Designing a minibinder for a bacterial isochorismatase family protein

Target sequence: MTQRALLVVDYSYDFIAEDGKLTCGEAGQRIESFIVQRVQDYIANDDNVFFLMDLHEENDPYHPETKLFPPHNIIGTPGRELYGEVKELYETIQPKNNVHFINKRRYDSFYGTPLDALLRERNIDTVEILGVCTDICVLHTAVSAYNLGYHLIIPTAGVASFNQIGHEWALSHFKDTLGAKVE

Starting binder sequence: NKEIEELRKRFEEQAEQTSKTYVKKLKKSGKYSEQEIKFKGMRKASNLLLDASEFLKQLEKEIEAQ

All structures and binding outcomes here are computed predictions, not measurements.

1. Q: What happens on changing binder glutamine 35 to methionine, in helix 2? A: Predicted affinity is about the same, so the starting design stays. Neither version has a reliably placed binding pose, so no contacts can be assigned to the polar amide or its hydrophobic replacement.

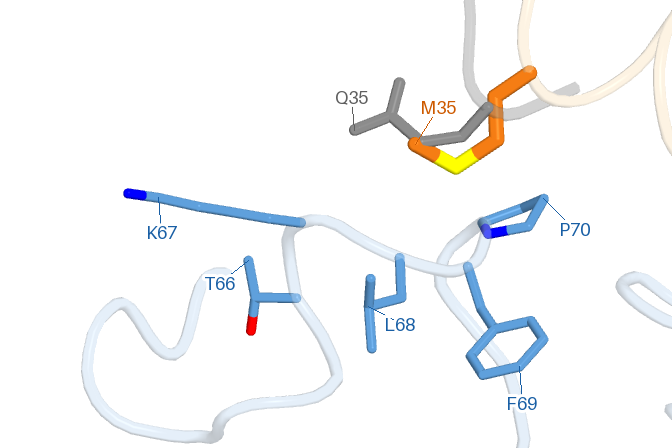
Glutamine 35 to methionine, with the old side chain gray, the new one orange and target residues Thr66 to Pro70 blue. These views use one predicted model apiece and draw its polar contacts as dashes; the text counts only contacts that most of the models share.

2. Q: What about arginine 43 to threonine with glutamate 54 to histidine, both in binder helix 2? A: Predicted affinity falls, and both are dropped. Two charged side chains are removed, but with the pose uncertain before and after, contacts cannot explain the loss.

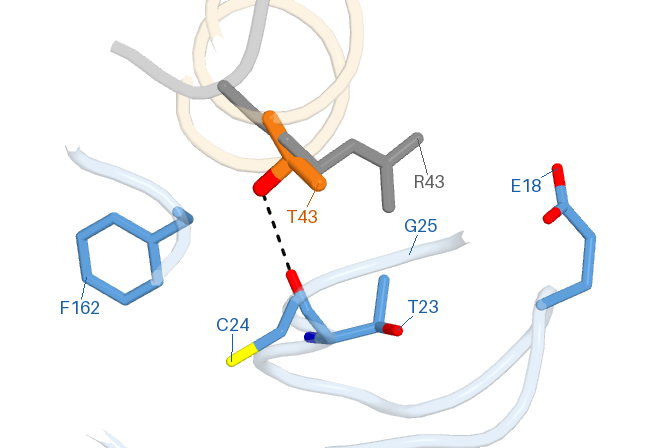
Arginine 43 to threonine, with target Glu18, Thr23 and Phe162.

3. Q: How does changing binder glutamate 54 to phenylalanine fare? A: Predicted affinity falls, so glutamate stays. An aromatic ring takes the place of a negative charge, and the binder still has no well-defined position on the target.

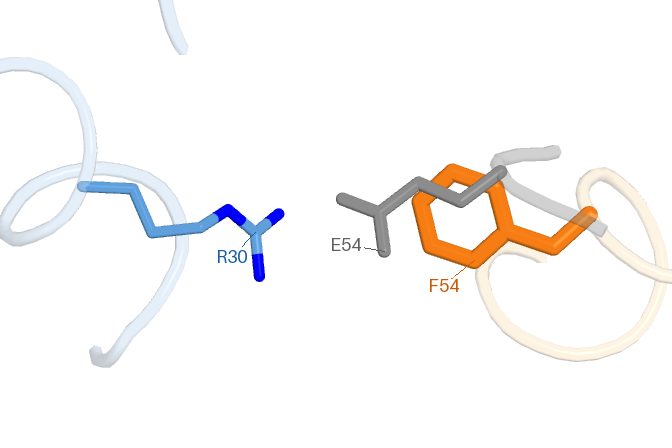
Glutamate 54 to phenylalanine, with target Arg30.

4. Q: What follows from glutamate 36 to serine plus arginine 43 to isoleucine, in binder helix 2? A: Predicted affinity falls, leaving the starting design in place. Both replacements remove charge, but neither version docks convincingly enough to show a cause.

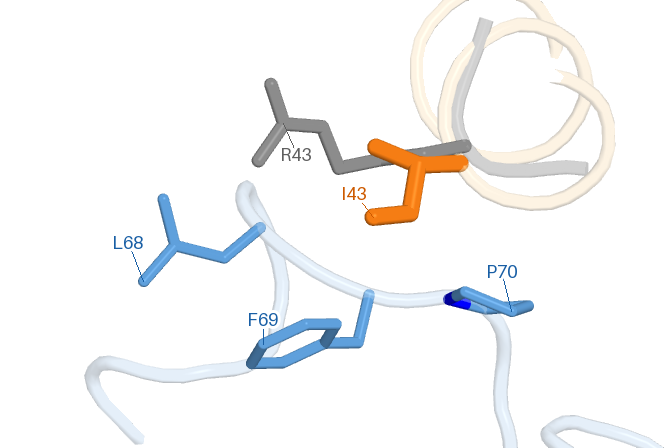
Arginine 43 to isoleucine, with the old binder laid onto the new pose and target Leu68, Phe69 and Pro70 drawn.

5. Q: What is the effect of phenylalanine 39 to tryptophan, in binder helix 2? A: Predicted affinity falls, and the replacement is discarded. The pose remains unresolved with the larger ring, so the reason is unclear.

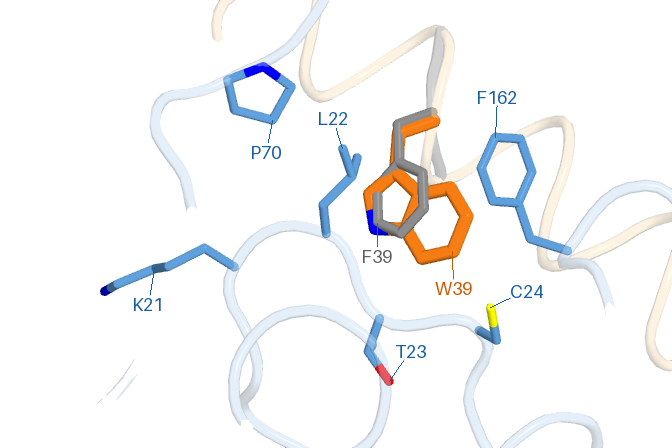
Phenylalanine 39 to tryptophan, with target Leu22, Thr23, Pro70 and Phe162.

6. Q: What about phenylalanine 39 to histidine with serine 46 to glycine, in binder helix 2? A: Predicted affinity rises, making this the best design so far. A credible pose appears: binder His39 rests against target Leu22, Thr23, Pro70 and Phe162 and hydrogen-bonds to the Thr23 backbone, which a phenylalanine side chain cannot do. Binder Gly46 only grazes target Phe162 and may leave room for its ring. This step does not separate the two contributions.

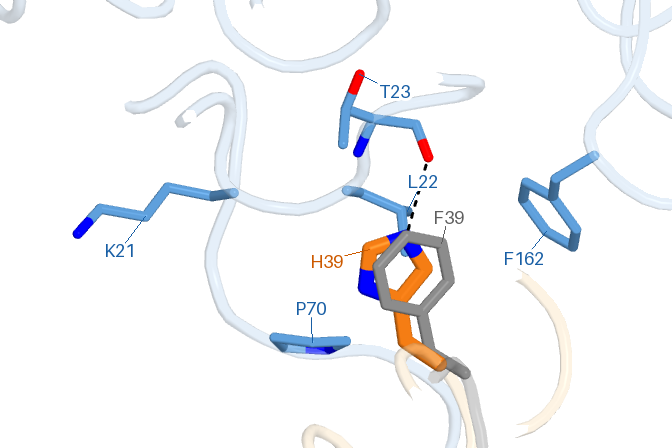
Phenylalanine 39 to histidine, with target Leu22, Thr23, Pro70 and Phe162.

7. Q: How do glutamate 36 to glutamine and methionine 42 to valine, in binder helix 2, fare together? A: Predicted affinity falls sharply, and neither is kept. Beforehand, binder Glu36 lies against target Pro70 and binder Met42 against target Phe162; afterwards, the pose is no longer dependable. The lost charge or valine's short, branched shape could be responsible.

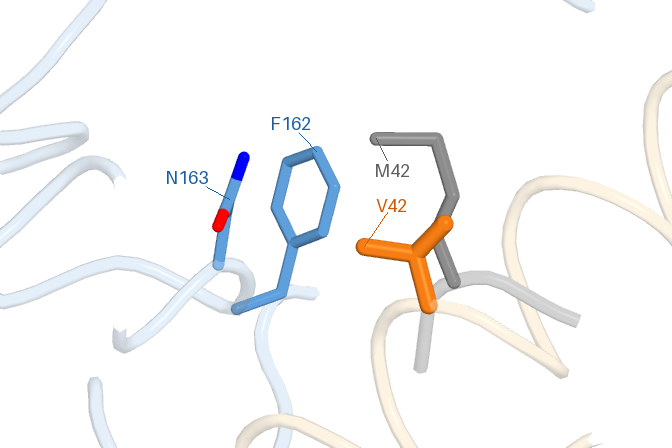
Methionine 42 to valine, with target Phe162 and Asn163.

8. Q: What happens on changing binder glutamate 54 to aspartate? A: Predicted affinity rises, and Asp54 is carried forward. Both acids form a salt bridge with target Arg30, so the shorter one may simply hold its charge in a better position. A preference for an acid here also fits steps 2 and 3.

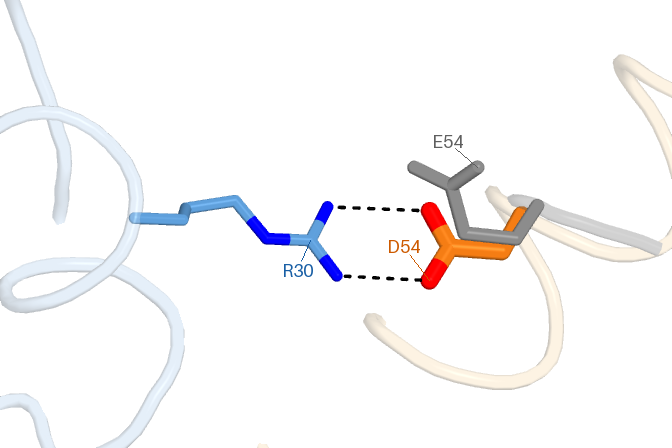
Glutamate 54 to aspartate, with target Arg30.

9. Q: What follows from methionine 42 to threonine plus aspartate 51 to lysine, in binder helix 2? A: Predicted affinity rises sharply, and both join the best design so far. Binder Thr42 keeps methionine's contact with target Phe162 and adds Asn163, a plausible neighbor for a small polar group. Binder Asp51 sits near the similarly charged target Glu26, so Lys51 probably relieves repulsion, even without a lasting contact. Elsewhere, binder Arg43 gains contact with target Phe162, while binder Glu12 loses target Ile165. Neither replacement can claim the gain alone.

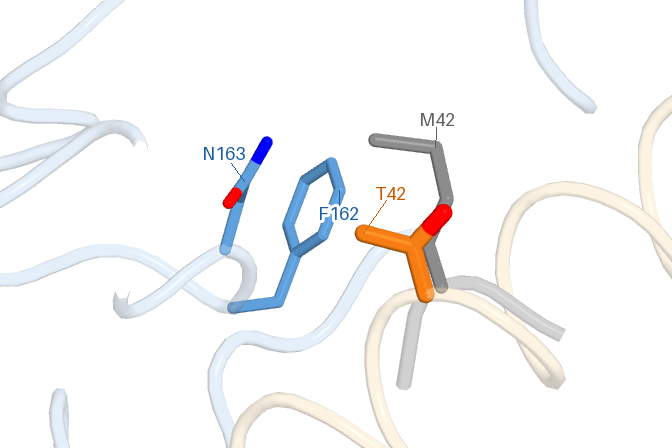
Methionine 42 to threonine, with target Phe162 and Asn163.

10. Q: What about glutamate 3 to isoleucine with threonine 21 to glutamate, in binder helix 1? A: Predicted affinity holds roughly level, so neither is adopted. Neither position engages the target consistently, before or after. A salt bridge appears between binder Lys51 and target Glu26, without evident benefit.

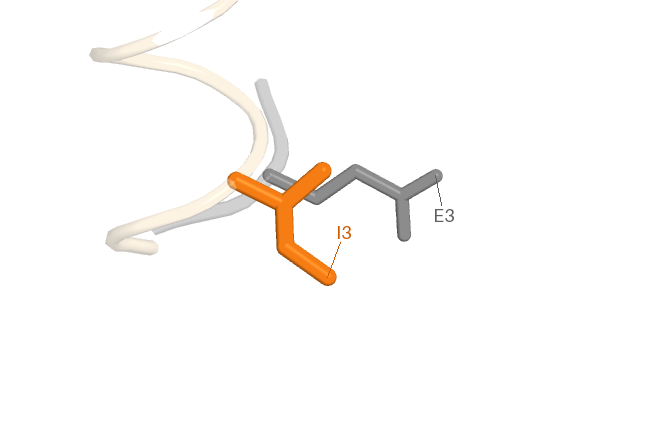
Glutamate 3 to isoleucine, with no target residue near enough to draw.

11. Q: What is the effect of glutamate 36 to alanine plus leucine 50 to methionine, in binder helix 2? A: Predicted affinity hardly moves, and the step 9 design stands. Binder Ala36 still meets target Pro70. Binder Met50 keeps leucine's contacts with target Ala27 and Arg30, trading Gln164 for Glu26. Binder Lys51 gains a salt bridge to target Glu26, perhaps offsetting losses: binder Gln35 leaves target Pro70, binder His39 no longer packs against target Thr23, and binder Arg43 loses its salt bridge to target Glu18.

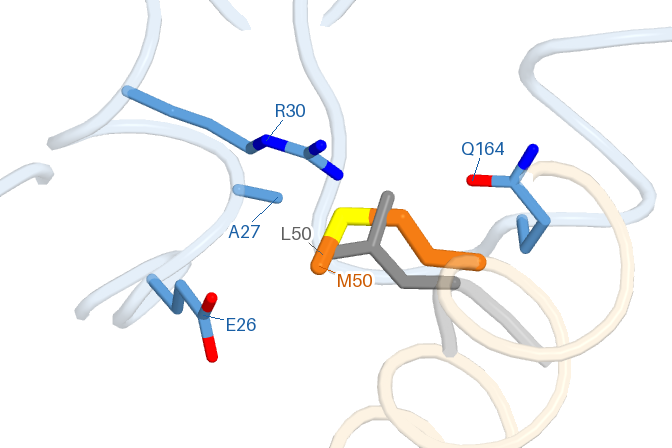
Leucine 50 to methionine, with target Glu26, Ala27, Arg30 and Gln164.

12. Q: How does leucine 49 to arginine, in binder helix 2, fare? A: Predicted affinity falls, so leucine stays. Both side chains lie against target Gln164 and Ile165, but a charged group probably suits the nonpolar Ile165 less well than leucine does.

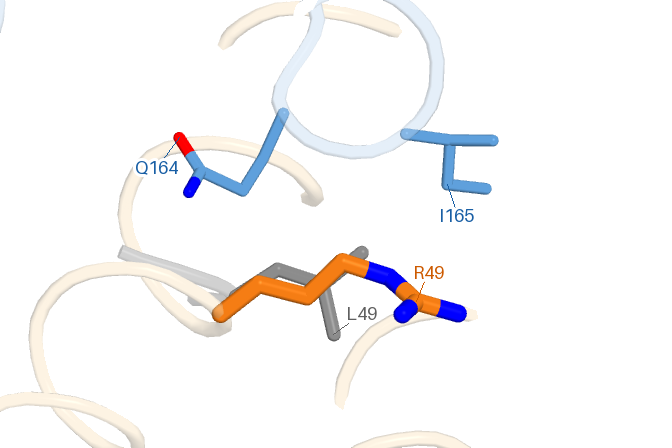
Leucine 49 to arginine, with target Gln164 and Ile165.

13. Q: What happens on changing binder glutamate 36 to isoleucine? A: Predicted affinity falls steeply, and glutamate is retained. Either residue touches target Pro70. Binder Arg43 gains a hydrogen bond to the target Thr23 backbone, while binder Gln35, His39 and Arg43 lose the same contacts as in step 11. Those losses are tolerated there, so contacts alone do not explain this drop; isoleucine's branched bulk may fit poorly.

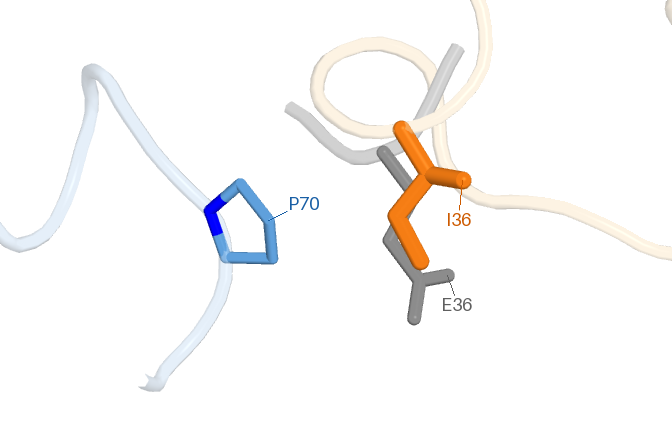
Glutamate 36 to isoleucine, with target Pro70.

14. Q: What about changing binder histidine 39 to tryptophan and threonine 42 to tryptophan? A: Predicted affinity falls a long way, and both are rejected. Binder Trp39 still touches target Leu22 and Thr23 but loses Phe162 and the backbone hydrogen bond. Binder Trp42 keeps target Phe162 and swaps Asn163 for Phe69. Binder Arg43 also loses target Phe162, although binder Glu12 regains target Ile165. Together, the large rings may crowd these target loops.

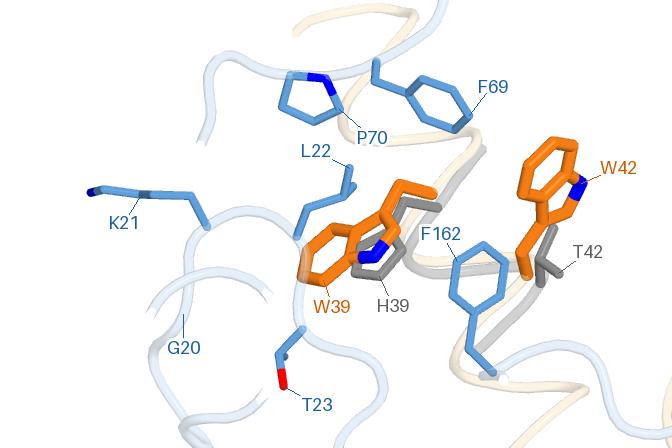
Histidine 39 to tryptophan and threonine 42 to tryptophan, with target Leu22, Thr23, Phe69 and Phe162.

15. Q: What follows from glutamine 14 to leucine in binder helix 1, plus asparagine 47 to aspartate in helix 2? A: Predicted affinity rises, and both are kept. Binder position 14 has no persistent target contact in either form, and position 47 only brushes target Cys24 in both. Binder Glu12 regains target Ile165, but it also does so in step 14, so the contacts offer no clear explanation.

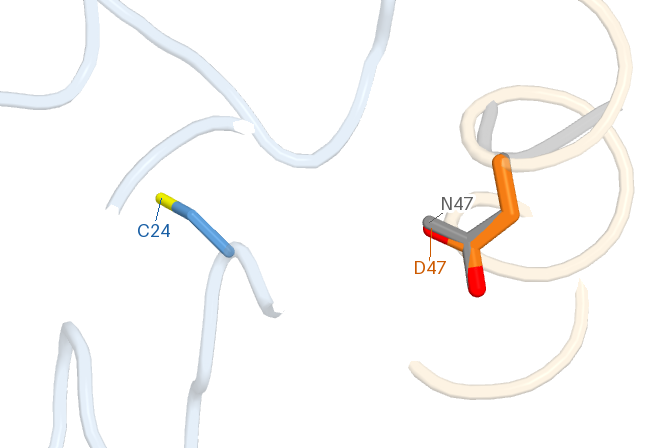
Asparagine 47 to aspartate, with target Cys24.

The best design overall comes from step 15, with predicted affinity far above that of the start. It carries Leu14, His39, Thr42, Gly46, Asp47, Lys51 and Asp54.

Final binder sequence: NKEIEELRKRFEELAEQTSKTYVKKLKKSGKYSEQEIKHKGTRKAGDLLLKASDFLKQLEKEIEAQ

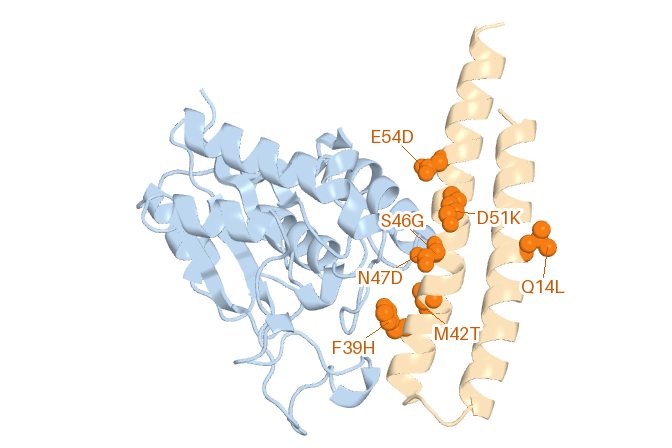
The whole final complex, with the target pale blue, the binder pale orange and side chains that differ from the start as orange spheres.

The predictions favor an interface carried by binder helix 2, with Glu12 and Glu16 of helix 1 resting on target Ile165. Around target Thr23 and Phe162, they favor modestly sized binder residues: a hydrogen-bonding histidine at 39, threonine at 42 and glycine at 46, though each arrives alongside another replacement. Binder Gln35, Glu36 and Lys38 meet the target stretch from Lys67 to Pro70. Nonpolar side chains suit binder position 49, against target Ile165, and position 50, against target Ala27.

The favored charges complement the target: a short acid at binder 54 for target Arg30, arginine at binder 43 for target Glu18, and probably no acid at binder 51 beside target Glu26. The predictions disfavor isoleucine at binder 36, arginine at 49, phenylalanine at 54, and tryptophan at 39, whether alone or paired with another at 42.